Client: The target is immunity protein Imm1 from Bacillaceae.

Its sequence: MMKYSYKEFSPSLLAQIKEIEESLKEPIALLLKKYKSVFAEKNIDFGAGLEIEGENHFTPGYNSVVVIGITEEDDELLDLYMITIWKCERTWLGMPVSKNIPGCKITGELVEESVKEVLLELEEHIEEIWKED

The starting binder: SRRKRRIRLLLFLFEKAFEKNYMQRLGELAEEFLDKADEEIERLDKEGASNEEIAEVLEELFEELREERGEAYRETFDKYFEKFLEAVRR

Co-folded model of the target and the binder:
């Protein structure tokens, strides 16, 4: 993960984060469509999506994560795979705080892989799970 | 094996649940500490306390925070590790 201090939070960084998040939506939807039918042959439910917590990328508590989940018919989780795209935190003495207090730090972490590399990593992971079963 | 893969998944879930809940608890303790410190500093200042007296009270508050963090670690670990073990037994 590439690390950013609060003073590095810029409009160009925001645009970069949003572009990565937006660029992942359609390819993840295609992955979901492709593999949902594949795993259905084994009565396994395949899920994939971009999960976002928070509204503002530069507000502590925000995170966006690509999630792959594989579940049996009775909702028993068989696999969970996660790649964090962007995360914004506020800390004081290494402890996550919600208050803006003197001495706290706001930081961000951005995925280092390209959109293409993220998608390749996802597909490699999915294929490994399919082959193991 | 399928059992080995299931246990690895359960370990991953345990780690995630522990980390999330432990960090949340740490943040609560930090905010409680800061609120208490603000109250004590204001009270001591009104009472005309010396810098030495204020430092002694802050030292006690930090000692409490240190102990509470240790307890939070143990309690959170035990809670989620027990859930993990129960899931393994099923």
């Amino acid at each position: 993960m590439m690390k950013y201090s609060y003073k590095e939070f810029s409009p160009s960084l925001l645009a970069q984060i949003k572009e990565i998040e937006e660029s992942l939506k359609e390819p993840i939807a295609l992955l979901l469509k492709k593999y949902k039918s594949v795993f259905a042959e084994k009565n396994i439910d395949f899920g994939a999506g971009l999960e976002i917590e928070g509204e503002n990328h530069f507000t502590p508590g925000y995170n966006s994560v690509v999630v792959i989940g594989i579940t049996e018919e009775d909702d028993e989780l068989l696999d969970l795979y996660m790649i964090t795209i962007w995360k914004c935190e506020r800390t004081w003495l290494g402890m996550p705080v919600s208050k803006n207090i003197p001495g706290c730090k706001i930081t961000g972490e951005l995925v280092e892989e390209s959109v293409k590399e993220v998608l390749l990593e996802l597909e490699e992971h999915i294929e490994e799970i399919w082959k193991e079963d | 094996s399928r059992r080995k893969r299931r246990i690895r998944l359960l370990l991953f879930l345990f780690e995630k649940a522990f980390e999330k809940n432990y960090m949340q608890r740490l943040g609560e303790l930090a905010e409680e500490f800061l609120d208490k410190a603000d109250e004590e500093i204001e009270r001591l200042d009104k009472e005309g306390a010396s810098n030495e007296e204020i430092a002694e009270v802050l030292e006690e508050l930090f000692e409490e925070l240190r102990e509470e963090r240790g307890e939070a670690y143990r309690e959170t670990f035990d809670k989620y590790f027990e859930k993990f073990l129960e899931a393994v037994r099923r």

Consultant: Every structure and verdict on binding here comes from prediction, not measurement.

Client: What happens with leucine 13 to methionine and leucine 34 to aspartate, in the binder's first helix?

Consultant: The design ranks worse than the start, which remains our reference, the best design so far. Neither has a reliable placement on the target, so contacts cannot explain why.

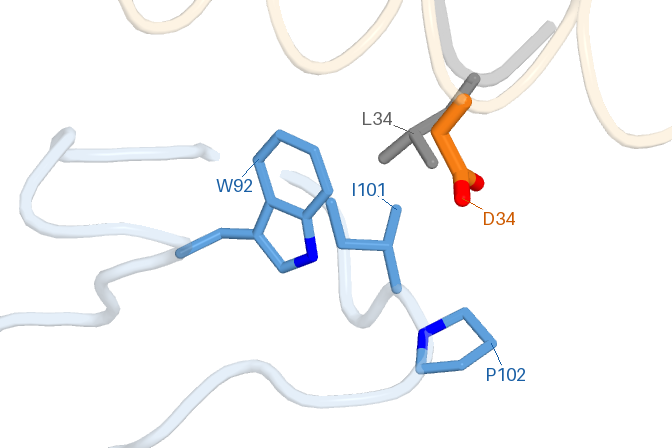
Leucine 34 to aspartate, with the old side chain gray, the new one orange, and target Trp92, Ile101 and Pro102 blue. Here and below, any dashes link polar atoms that lie close in one sampled model; the text counts only contacts that most of the models share.

Client: And arginine 6 to asparagine in the first helix, with leucine 65 to isoleucine in the second?

Consultant: This step also ranks worse. Docking stays uncertain, leaving no contacts to interpret.

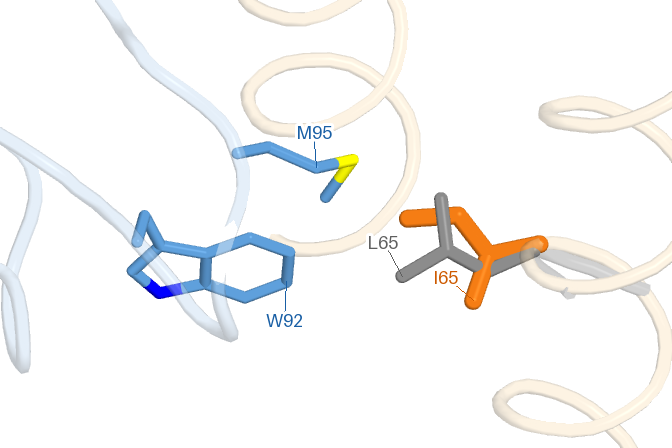
Leucine 65 to isoleucine near target Trp92 and Met95, with the old binder superimposed on the new pose.

Client: Leucine 9 to tryptophan and glutamate 31 to lysine, both in the first helix?

Consultant: They are predicted to be harmful together. Adding a bulky ring and reversing a charge leaves the placement unresolved.

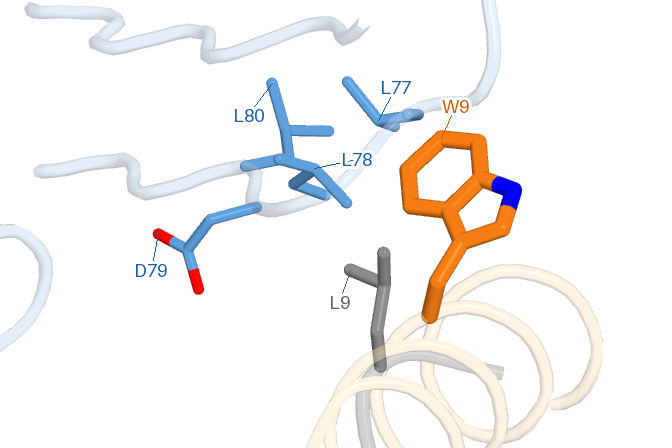
Leucine 9 to tryptophan beside target Leu77, Leu78, Asp79 and Leu80.

Client: What about leucine 9 to phenylalanine with asparagine 21 to threonine, along that helix?

Consultant: The pair ranks worse, again without dependable contacts to explain it. The start remains the reference.

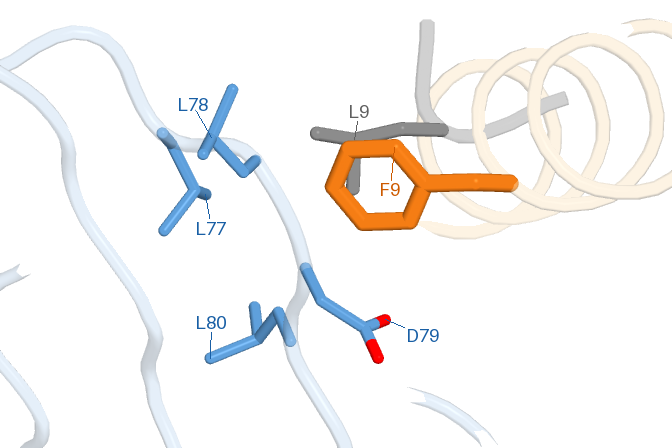
Leucine 9 to phenylalanine beside target Leu77 through Leu80.

Client: Arginine 5 to leucine and aspartate 35 to glutamate, far apart on the first helix?

Consultant: The ranking hardly moves, so neither is kept. A pose does emerge, with binder Leu5 against target Glu132 and binder Glu35 forming a salt bridge to target Lys99.

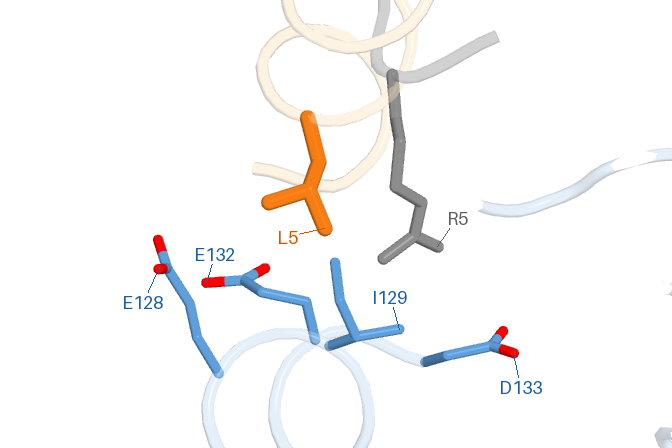
Arginine 5 to leucine near target Glu128, Ile129, Glu132 and Asp133.

Client: How do methionine 23 to arginine and leucine 34 to isoleucine fare, on the same helix?

Consultant: The modelled interface improves, giving a new reference. Previously hard to place, the binder now sets Arg23 against target Pro96 and pairs its charge with target Glu89. Its Ile34 rests on the target's hydrophobic Trp92 and Ile101. Either match could anchor the helix, but this step cannot separate them.

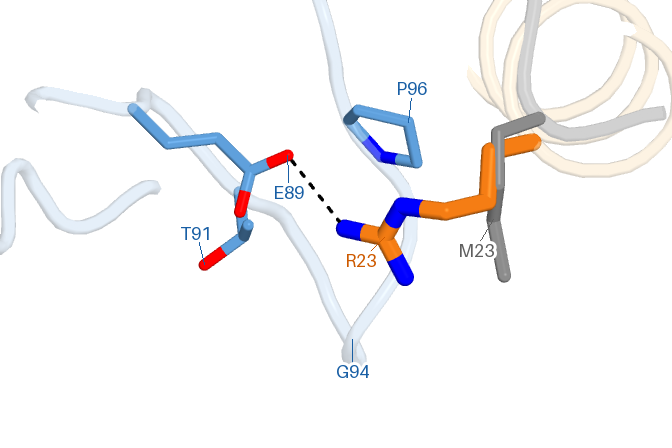
Methionine 23 to arginine among target Glu89, Thr91, Gly94 and Pro96.

Client: From there, glutamate 31 to glycine with phenylalanine 62 to leucine?

Consultant: That ranks worse, and the pose becomes uncertain. In the reference, binder Glu31 lies against target Val97 and Lys99, hydrogen bonding to Ser98 and the backbone of Ser98 and Lys99. Binder Phe62, in the second helix, only grazes target Trp92 and Leu93. Glycine has no side chain to make those bonds, a plausible cost, though either edit may contribute.

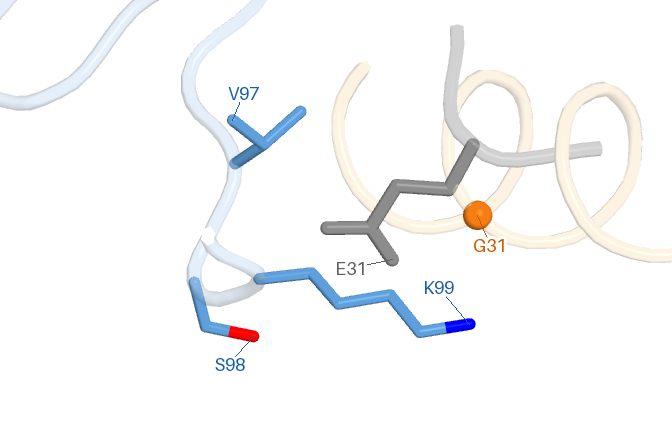
Glutamate 31 to glycine beside target Val97, Ser98 and Lys99.

Client: Leucine 13 to phenylalanine, plus arginine 69 to glutamine in the second helix?

Consultant: The design ranks far worse and loses its reliable placement. Beforehand, binder Leu13 touches target Leu77, and binder Arg69 lies along target Met95. The ring may crowd its site, or glutamine may lack arginine's reach.

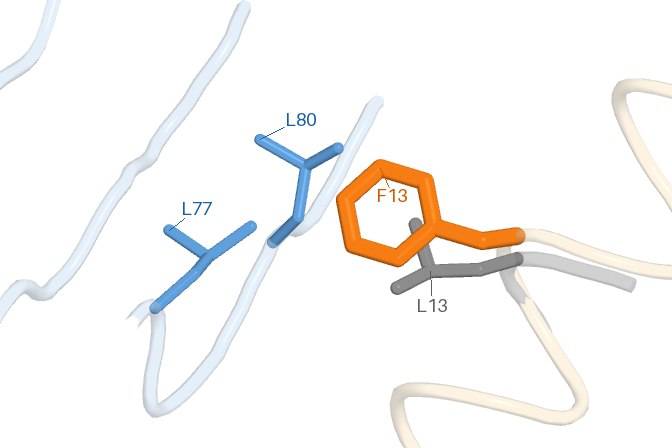
Leucine 13 to phenylalanine near target Leu77 and Leu80.

Client: And phenylalanine 12 to leucine with arginine 69 to histidine?

Consultant: These are predicted to be very harmful, leaving no trustworthy pose. They replace the first-helix ring resting on target Leu80 and the long side chain meeting target Met95. The replacements may cover those surfaces poorly.

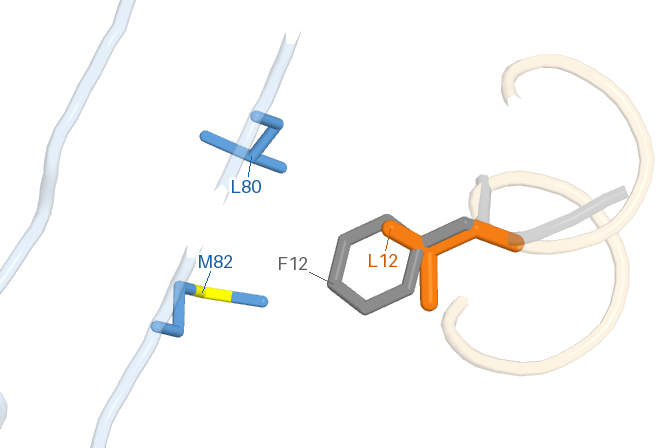
Phenylalanine 12 to leucine near target Leu80 and Met82.

Client: Phenylalanine 81 to leucine alone, in the second helix?

Consultant: It is predicted to be harmless but brings no clear gain, so the reference stands. Neither side chain keeps contact with the target.

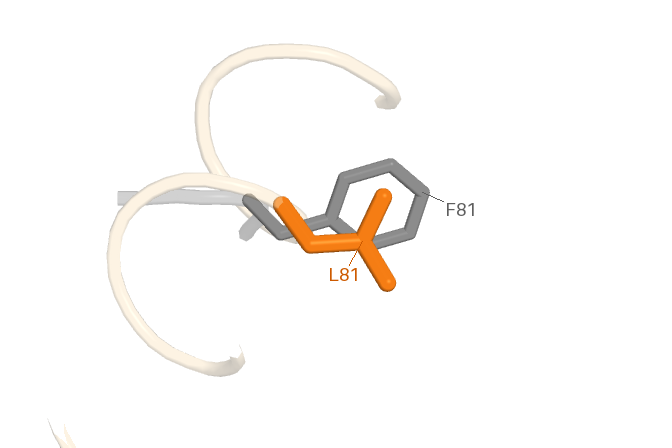
Phenylalanine 81 to leucine, with no target residue close enough to show.

Client: Alanine 30 to leucine and glutamate 31 to phenylalanine, neighbors in the first helix?

Consultant: The modelled interface deteriorates sharply, and docking becomes unreliable. The reference fits its small Ala30 against target Trp92 and Met95, where leucine may be too large. Phenylalanine also cannot reproduce the glutamate side chain's hydrogen bonds to the target loop.

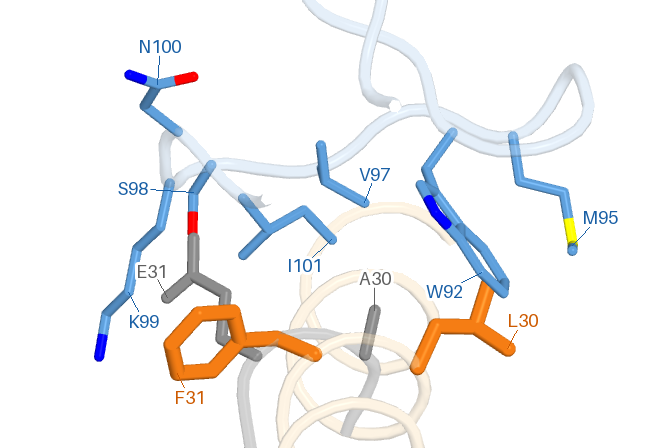
Alanine 30 to leucine and glutamate 31 to phenylalanine beside target Trp92, Met95 and Val97 through Ile101.

Client: What of phenylalanine 12 to tyrosine and lysine 16 to tyrosine, earlier in that helix?

Consultant: Together they rank better and enter the reference. Binder Tyr12 keeps the contact with target Leu80, adds target Met82, and hydrogen bonds to that methionine's backbone. Binder Tyr16 also meets Met82, where lysine had no lasting partner. Aromatic rings suit methionine, which may explain the gain even as binder Arg23 comes near the target's similarly charged Lys87.

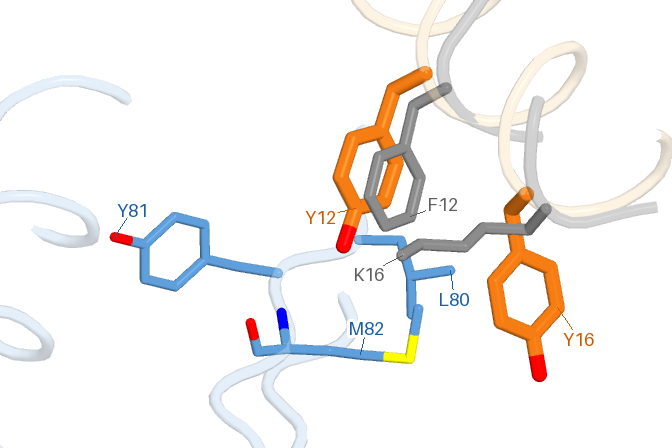
Phenylalanine 12 to tyrosine and lysine 16 to tyrosine beside target Leu80, Tyr81 and Met82.

Client: Alanine 30 to glycine with glutamate 31 to aspartate?

Consultant: The pair is predicted to be helpful and is carried forward. Binder Gly30 only brushes target Met95 and Val97, giving up alanine's packing. Binder Asp31 retains glutamate's contacts and also nestles against target Ser98. Shorter residues may let the helix settle against this loop: binder Ile34 and Asp35 now touch target Lys99. Elsewhere, binder Arg6 gains a salt bridge to target Glu76, while binder Tyr12 loses its hydrogen bond.

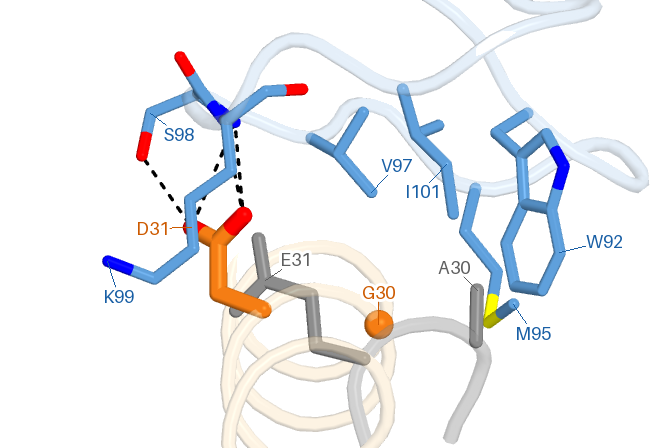
Alanine 30 to glycine and glutamate 31 to aspartate near target Met95, Val97, Ser98 and Lys99.

Client: What does reverting tyrosine 12 to phenylalanine do?

Consultant: The ranking is essentially unchanged, and tyrosine stays. Phenylalanine holds target Leu80 but loses target Met82. The hydroxyl seems dispensable here, hinting that binder Tyr16 mattered more in the earlier pair.

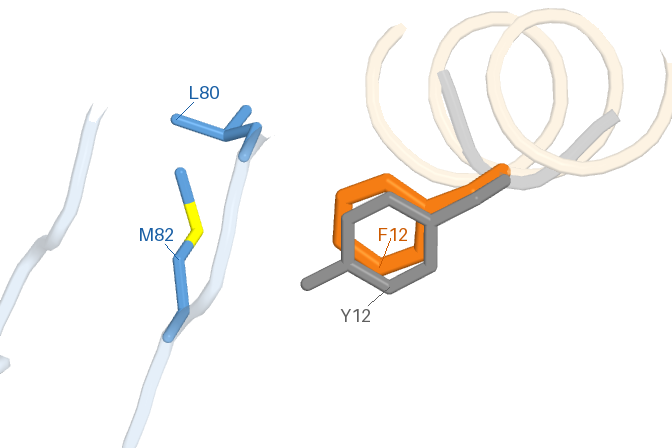
Tyrosine 12 to phenylalanine beside target Leu80 and Met82.

Client: Aspartate 31 to glutamate with arginine 69 to phenylalanine?

Consultant: This ranks far worse. Binder Glu31 keeps the hydrogen bonds but no longer packs against target Ser98. Binder Arg69 touches target Met95 and hydrogen bonds to target Leu93's backbone, whereas phenylalanine merely skims target Trp92. Binder Leu13 also loses target Leu80, and binder Ile34 and Asp35 lose their packing against target Lys99. Removing arginine may be the larger cost, but no step isolates it.

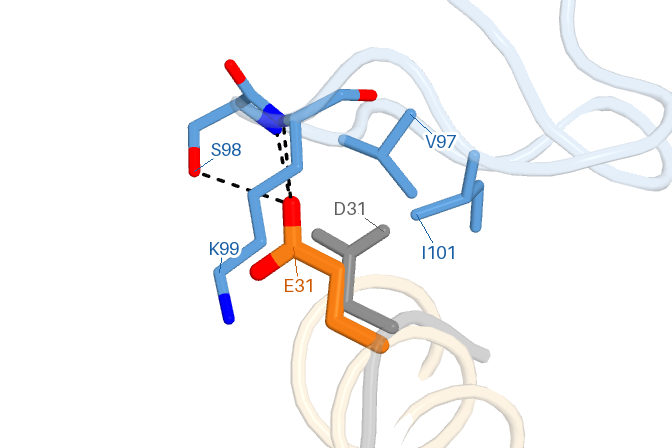
Aspartate 31 to glutamate near target Val97, Ser98 and Lys99, with the old binder superimposed on the new pose.

Client: And phenylalanine 81 to leucine on the current reference?

Consultant: This time it ranks better and is kept. Neither residue steadily touches the target, and binder Ile34 loses target Trp92, so contacts do not explain the gain. The effect apparently depends on the surrounding sequence.

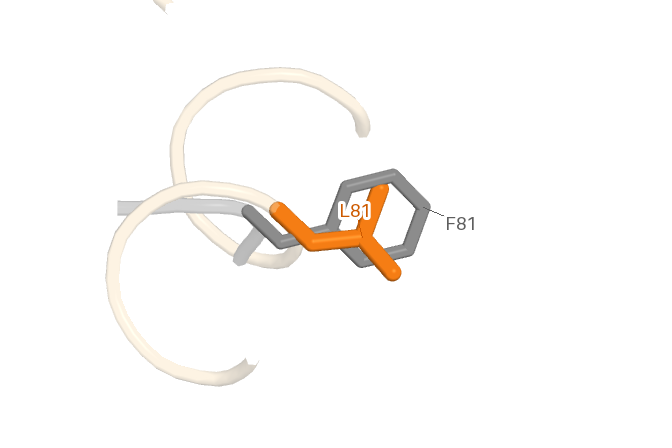
Phenylalanine 81 to leucine, with no target residue near enough to draw.

Client: Which design is best overall?

Consultant: That one, which ranks far better than the start and has a confidently predicted interface. It carries Tyr12, Tyr16, Arg23, Gly30, Asp31, Ile34 and Leu81.

Its sequence: SRRKRRIRLLLYLFEYAFEKNYRQRLGELGDEFIDKADEEIERLDKEGASNEEIAEVLEELFEELREERGEAYRETFDKYLEKFLEAVRR

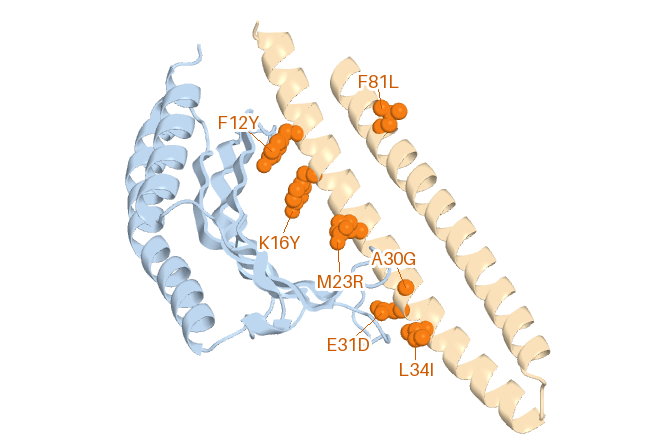
The final complex, with the target pale blue, the binder pale orange, and side chains differing from the start as orange spheres.

Client: What does this target want from a binder?

Consultant: The predictions favor hydrophobic and aromatic side chains along target Leu77 through Met82, supplied by binder Leu9, Tyr12, Leu13 and Tyr16. On the target's loop, they favor nonpolar cover: binder Leu26 and Leu65 on Met95, binder Phe33 on Trp92, and binder Ile34 on Ile101.

They also favor complementary charges, with binder Arg5, Arg23 and Asp35 meeting target Glu132, Glu89 and Lys99, respectively. Binder Asp31, beside a tiny residue at 30, hydrogen bonds to the loop's backbone, as does binder Arg69.

They argue against bulky residues at binder positions 30 and 31, removing the acid at 31, and replacing Arg69, although each warning rests on paired edits.